# Single substitutions in a nanobody modelled against Dps

The target was the DNA starvation/stationary phase protection protein Dps from Alphaproteobacteria: MHQTRNTLSANIRAESVDLLNKHLASAIDLHGQLKQAHWNVRGPNFIALHGLFDKCAAEAETYSDLLAERARGLGGEAEGTVQRAAQFSGLLAYPLGVADGQEHVFAVSGALAAFGESAREAIDRAARLGDADTADLFTEISRNVDQQLWLVESHGAPQ

The starting binder was a nanobody (VHH): QVQLVETGGGSVQAGDSLTLSCAASERISDFQVIGWYRQVPGKEREPVAALIVVIDRTNYADSVEGRFTISRDNAKNTMYLRMSSLKPEDTAVYYCAALAAENKFISRLYWGQGTQVTVSS

Modelled complex:
């Protein structure tokens, strides 16, 4: 932990930094999974799904930035390397060999739901630590992920 | 390696009900998503129903909404598709599907063998 004039205690800041870095790993992984879906989608609804998955990936990159910069603002280090993400992500791996758009919707909805559930739990964790601003950050992420999940699920119906 | 085995297919009359079962070789509570697809000969396989395990959220194709229900029994490692008010256009081979981890770094989309459902007018 680096020295800072941040008014949260060093113990609270250390706990929040750990929570943020765990979700940073998952957000980096989520971004990669959404890009994988974006690159590999085929079939009916290709244009819509191709664009939607890329928009979701851009949001996951935004989550990574929010998480990393909050950790830095608390005096911590952002642990955002691919190797750290592979080690500490809470997501299941994205399946390879998926080509059909509906199979990608099936897989992406699972990934967004898992990340969203973890972000929602992190709201309560940060609040219990006494770090209301980190809880607020996870609340923002959780709302955005819920919206992305809704949009992805809306493409699960055949046309 | 996950194995999925469908049962419960058969021939019924329009308006009848039928329940498909899919037994899994692994704990369904550990899967990410489970679902049912169907395929009419000469057409591509299409989704019917899905359940996102972690949030217990269900989704249905528009053509089956209100008539079909996906469910699971974690104790029996079995998922179900309850089909009511069946129509001739529901005639297809039905496949269960699951997204599950093979290990920490690999997940796969697993499929059952398929079971035939035939709905006569």
């Amino acid at each position: 932990m680096h020295q800072t004039r941040n008014t949260l205690s060093a113990n609270i800041r250390a706990e929040s930094v750990d929570l943020l870095n765990k979700h940073l790993a998952s957000a980096i992984d989520l971004h990669g999974q959404l890009k994988q879906a974006h690159w590999n989608v085929r079939g009916p609804n290709f244009i819509a799904l191709h664009g939607l998955f890329d928009k979701c990936a851009a949001e996951a990159e935004t989550y990574s930035d929010l998480l990393a910069e909050r950790a830095r603002g608390l005096g911590g280090e952002a642990e955002g390397t691919v190797q750290r993400a592979a080690q500490f992500s809470g997501l299941l791996a994205y399946p390879l060999g998926v080509a059909d758009g509906q199979e990608h919707v099936f897989a992406v909805s699972g990934a967004l739901a898992a990340f969203g559930e973890s972000a929602r739990e992190a709201i309560d964790r940060a609040a219990r630590l006494g770090d209301a601003d980190t809880a607020d950050l996870f609340t923002e992420i959780s709302r955005n992920v819920d919206q992305q999940l809704w949009l992805v699920e809306s493409h699960g119906a055949p046309q | 390696q996950v194995q999925l085995v469908e049962t419960g297919g058969g021939s019924v009359q329009a308006g009848d009900s039928l329940t498909l079962s899919c037994a899994a070789s692994e704990r369904i509570s550990d899967f990410q998503v489970i679902g049912w697809y169907r395929q009419v000969p000469g057409k591509e396989r299409e989704p019917v129903a899905a359940l996102i395990v972690v949030i217990d959220r269900t989704n249905y194709a528009d053509s089956v909404e209100g008539r079909f229900t996906i469910s699971r029994d974690n104790a029996k490692n079995t998922m179900y598709l309850r089909m009511s008010s069946l129509k001739p256009e529901d005639t297809a081979v039905y496949y269960c599907a699951a997204l599950a981890a093979e290990n920490k770094f690999i997940s796969r989309l697993y499929w059952g063998q398929g079971t035939q459902v035939t709905v006569s007018s």

Both chains are numbered sequentially, without an antibody numbering scheme. All structures were predicted, and every binding outcome was computed from them rather than measured.

The site centred on a target helix running through Q102, F106, A113 and E117, flanked by the L92–L96 loop and a second helix carrying E153. Binder residues V33, Y37, A50, L99 and L109 surrounded target F106. In CDR2, I52, V54 and I55 lay against target A113, while R57 formed a salt bridge and N59 a hydrogen bond with target E153. CDR3 reached the target loop. Each design carried one substitution and was compared with the parent sequence, meaning the best design up to that point.

## The CDR3 loop and its base

The first design introduced A101→V in CDR3, where alanine only grazed target L92. Predicted affinity decreased sharply, and no reliable binding arrangement emerged. The branched valine may have needed more room than was available beside the target loop.

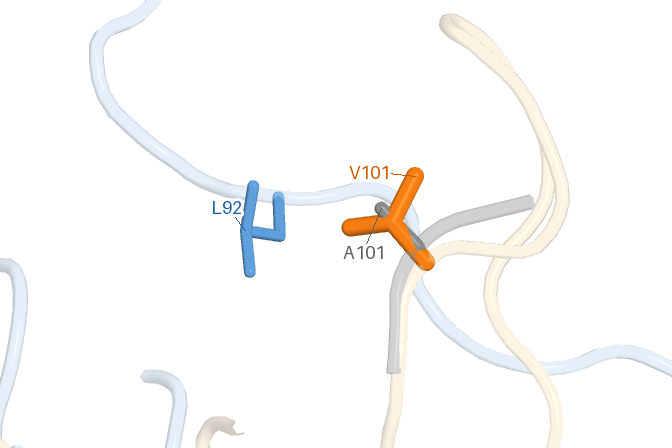
Binder A101→V beside target L92, with the old side chain in gray, the new one in orange and target residues in blue. Here and below, any dashes link polar atoms that lie close in one sampled model; only those that persist from model to model count as bonds in the text.

A101→Y replaced the same alanine, at the edge of target L92, with an aromatic residue. This design was expected to be a much weaker binder, and its placement on the target was uncertain. Together with the valine result, this suggested that the small size of alanine mattered more than its faint contact.

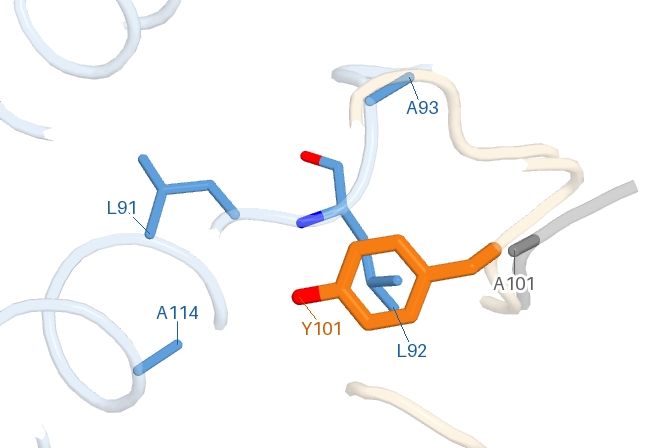
Binder A101→Y, superimposed on the parent's pose, with target L91, L92, A93 and A114.

At the base of CDR3, A98→D changed an alanine in marginal contact with target F106. The predicted effect was strongly negative, with no well-defined complex. Aspartate probably brought a charge close to the nonpolar cluster around that ring, where shedding water would be costly.

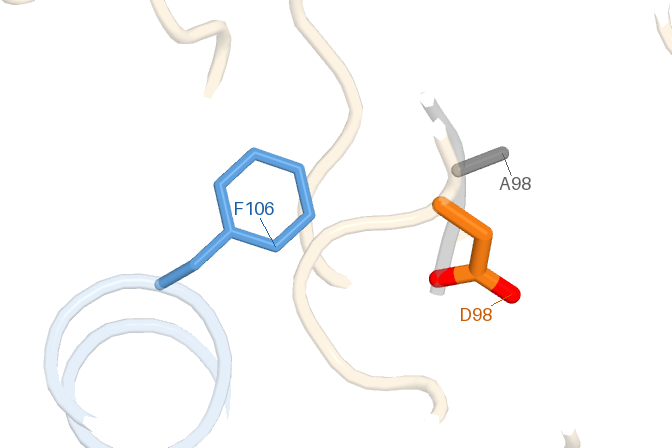
Binder A98→D, overlaid on the parent's pose, near target F106.

N103→D exchanged an amide for a carboxylate at a CDR3 position with no persistent target contact. Predicted affinity increased, and the substitution was carried forward. The aspartate also made no lasting contact, but elsewhere binder P47 now met target P158, binder K104 rested against target Q87, and binder F105 reached target A86. The benefit was therefore probably indirect, perhaps through a change in loop conformation.

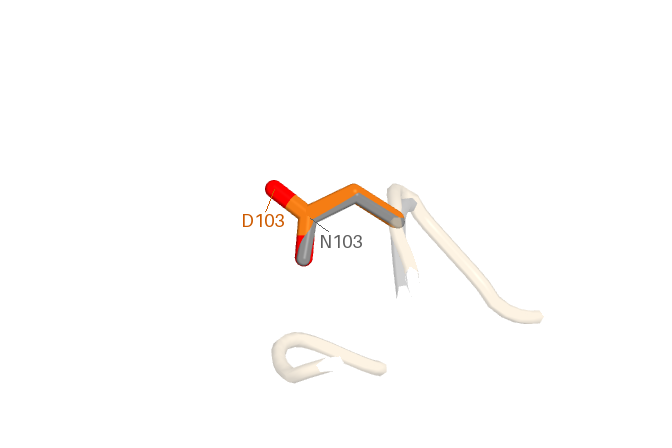
Binder N103→D, with no target residue near enough to be drawn.

E102→L altered the neighbouring binder residue, which likewise had no steady partner on the target. The substitution was predicted to diminish binding. Leucine found no partner either, although binder I55 gained a contact with target E117. The contacts did not explain the decline.

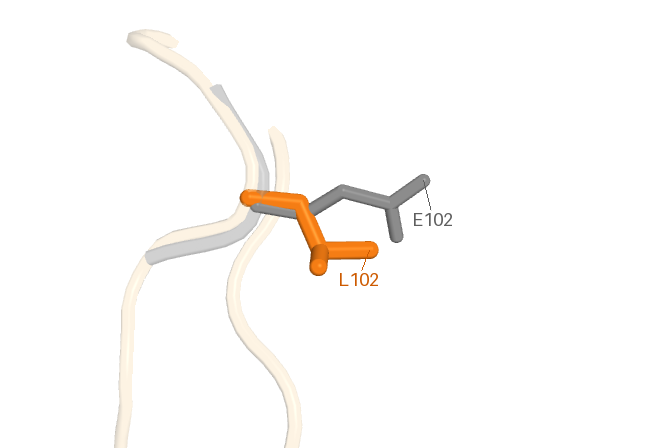
Binder E102→L, with no target residue within drawing range.

## CDR2 and CDR1 along the central helix

In CDR2, I55→L moved the branch point of a side chain resting on target A113. The design was expected to be a weaker binder. Leucine still touched A113, so the contacts offered no clear cause, though the β-branched shape of isoleucine may have suited this turn better.

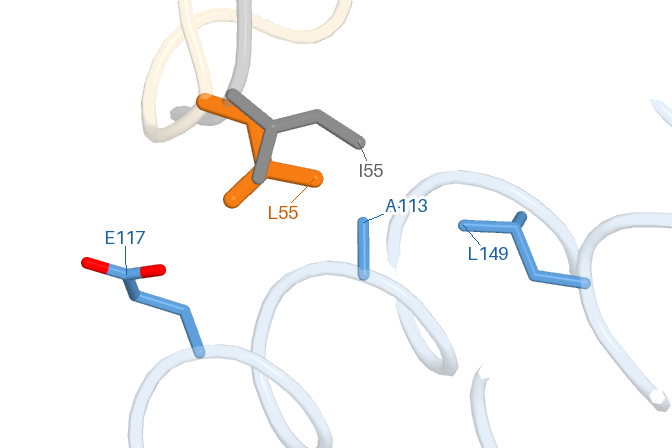
Binder I55→L with target A113, E117 and L149.

G35→L added a side chain in CDR1, where glycine lay just within reach of target F106. Predicted affinity decreased greatly. Both the new leucine and binder P47 contacted F106, but binder L99 lost its contact with the ring. Hydrogen bonds from binder Q32 to the target G110 backbone and from binder N59 to target E153 also disappeared. Glycine probably left a hollow for the ring, and filling it appeared to displace the surrounding interface.

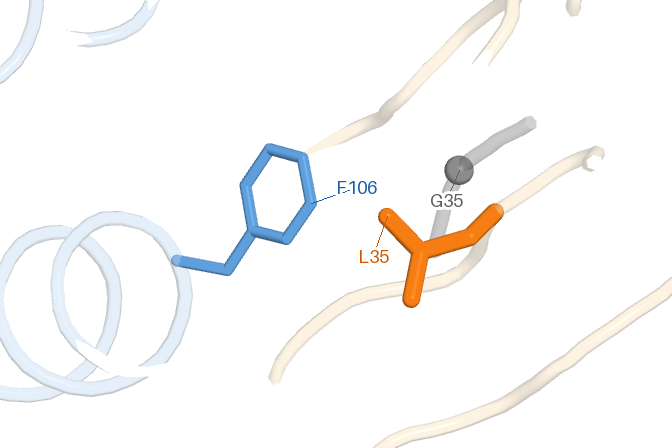
Binder G35→L next to target F106.

## CDR3 between the target loop and helix

L99→Y changed a CDR3 leucine that bridged target P95, F106 and A107. It was predicted to diminish binding severely, and the nanobody could not be placed with any certainty. The longer, flatter tyrosine, with its polar hydroxyl, probably fitted this compact nonpolar patch poorly.

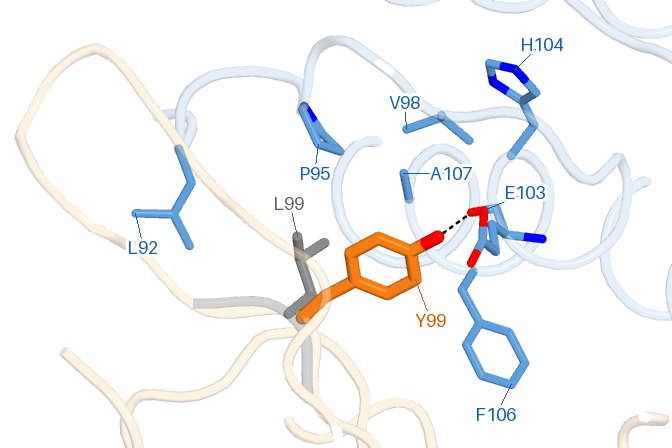
Binder L99→Y among target residues including L92, P95, F106 and A107.

L109→I reshaped a binder side chain lying against target E103 and F106. The predicted effect was positive, and I109 joined D103 in the parent sequence. Isoleucine kept both contacts and added target P95, while binder L99 extended its reach to target L92. Broader nonpolar packing apparently outweighed the loss of the hydrogen bond between binder Q32 and the target G110 backbone.

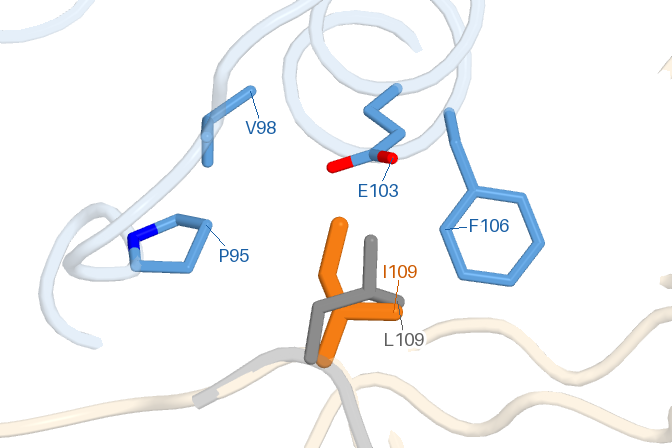
Binder L109→I with target P95, V98, E103 and F106.

L99→K replaced the binder leucine that now touched target L92, P95, F106 and A107. This design was expected to be a far weaker binder and gave no dependable model of the complex. Burying a charge among these nonpolar residues was the likely penalty. Like tyrosine, lysine was also longer than the leucine it replaced.

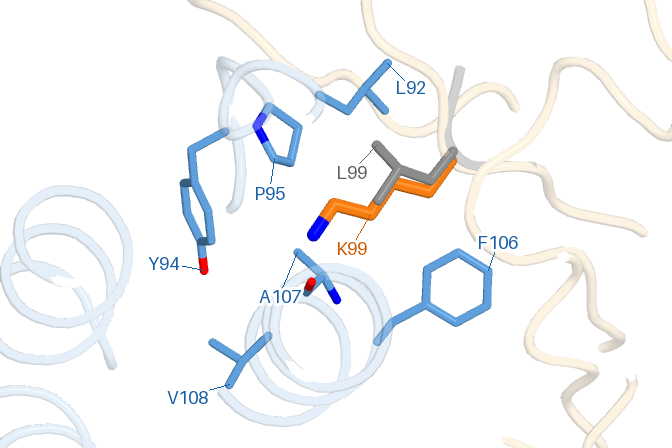
Binder L99→K, superimposed on the parent's pose, with target residues including L92, P95, F106 and A107.

S107→G removed a CDR3 side chain beside the target loop. The serine had contacted target L92, A93 and P95, hydrogen-bonded to the A93 backbone and shared a main-chain hydrogen bond with L96. Predicted affinity decreased. Glycine only brushed target residues A93 to L96, and binder N59 lost its hydrogen bond to target E153, although binder Q32 regained its bond to target G110. Losing the hydroxyl and adding flexibility probably loosened the hold on the loop.

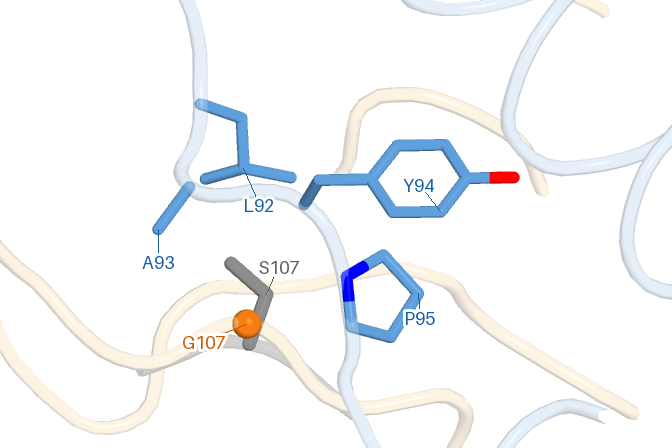
Binder S107→G alongside target L92, A93, Y94 and P95.

## The flanks of the site

I55→D placed an acid in CDR2, where isoleucine now lay against target A113 and E117. The predicted effect was negative. Aspartate made no sustained contact, and binder F105 parted from target A86, while binder R57 gained a contact with target L149. Repulsion from E117 may have contributed, but the earlier leucine result suggested that shape mattered here as well as charge.

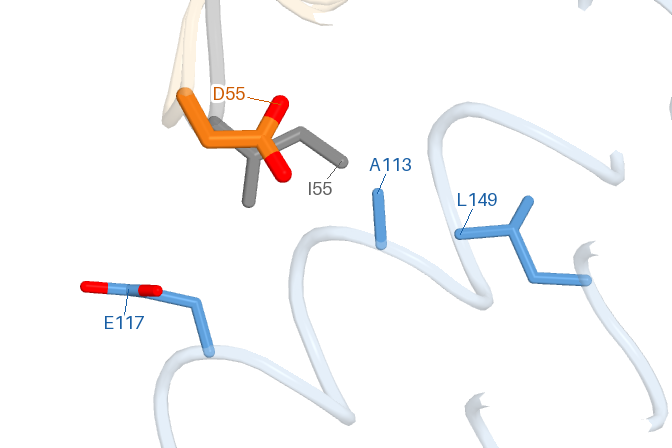
Binder I55→D with target A113, E117 and L149.

On the CDR3 flank, I106→S replaced an isoleucine that leaned on target L96. The substitution was predicted to boost binding and was retained in the parent sequence. Serine made only a glancing contact with target A93, and packing was lost between binder S107 and target A93 and between binder I109 and target P95. These changes did not account for the gain. A small polar residue may simply have suited this part of the loop better.

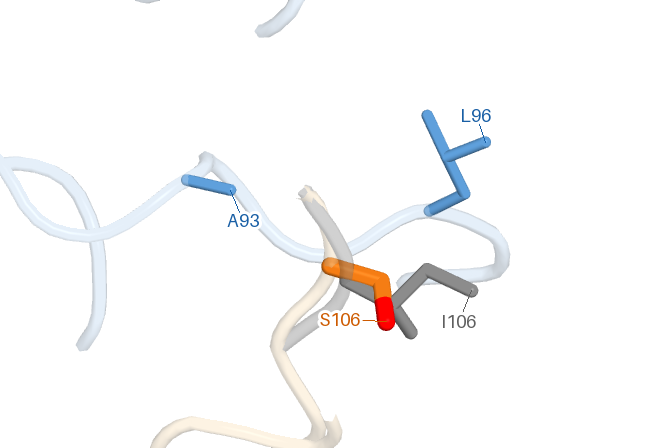
Binder I106→S near target A93 and L96.

A101→Y was tested again in the updated parent sequence, where the alanine still only skimmed target L92. Predicted affinity decreased steeply. This time the tyrosine settled against L92, so a closer local contact was not enough to improve the design. The result again pointed to a preference for a small side chain at this position.

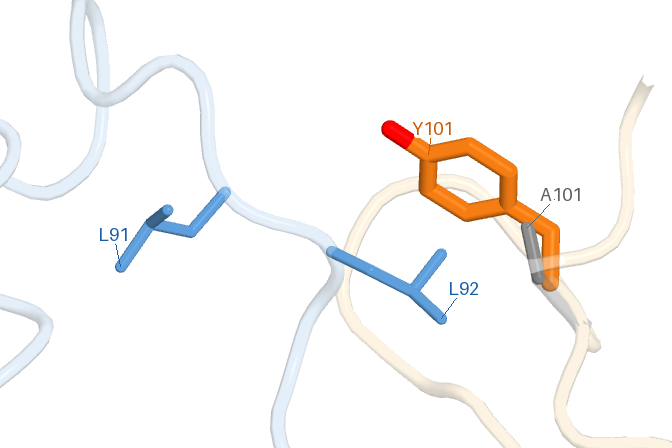
Binder A101→Y beside target L91 and L92.

S107→E changed the binder serine that touched target L92 and hydrogen-bonded to the target A93 backbone. The predicted effect was strongly negative, and the binding orientation was left unresolved. Glutamate was probably too long for this close approach and could not donate a hydrogen bond as serine could. The missing hydroxyl was a feature it shared with glycine.

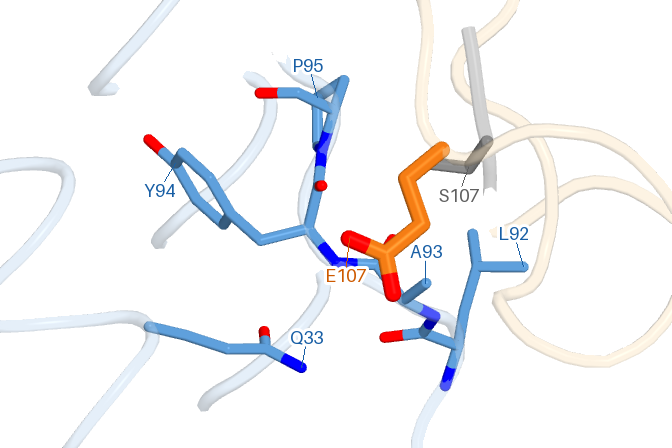
Binder S107→E, overlaid on the parent's pose, with target Q33, L92, A93, Y94 and P95.

## The interface as a whole

The best design combined N103→D, L109→I and I106→S. Its interface was modelled with confidence, and it was expected to be a much stronger binder than the starting nanobody.

Its sequence was: QVQLVETGGGSVQAGDSLTLSCAASERISDFQVIGWYRQVPGKEREPVAALIVVIDRTNYADSVEGRFTISRDNAKNTMYLRMSSLKPEDTAVYYCAALAAEDKFSSRIYWGQGTQVTVSS

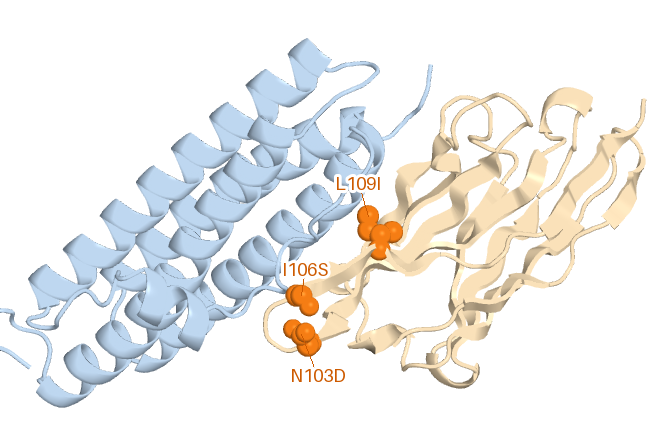
The final complex, with the target in pale blue, the binder in pale orange and the side chains that differ from the start as orange spheres.

The predictions favored a binder that enclosed target F106 in a nonpolar pocket while leaving room for the ring. Binder V33, Y37, A50, L99 and I109 lined that pocket. Leucine was preferred to tyrosine or lysine at 99, isoleucine to leucine at 109, and small G35 and A98 to the replacements tried nearby.

Along the target loop, the predictions favored small binder residues: alanine at 101, serine at 106 and a hydrogen-bonding serine at 107. Acidic residues were preferred at binder positions 102 and 103, despite their lack of steady contacts. In CDR2, isoleucine remained the favored residue at 55, covering target A113 together with I52 and V54. Binder R57 and N59 supplied polar partners for target E153, although neither was varied.

The changes to avoid, according to the predictions, were charge in or beside the pocket for target F106, added bulk at binder positions 35, 99 and 101, and loss of the serine that bonded to the backbone of target A93.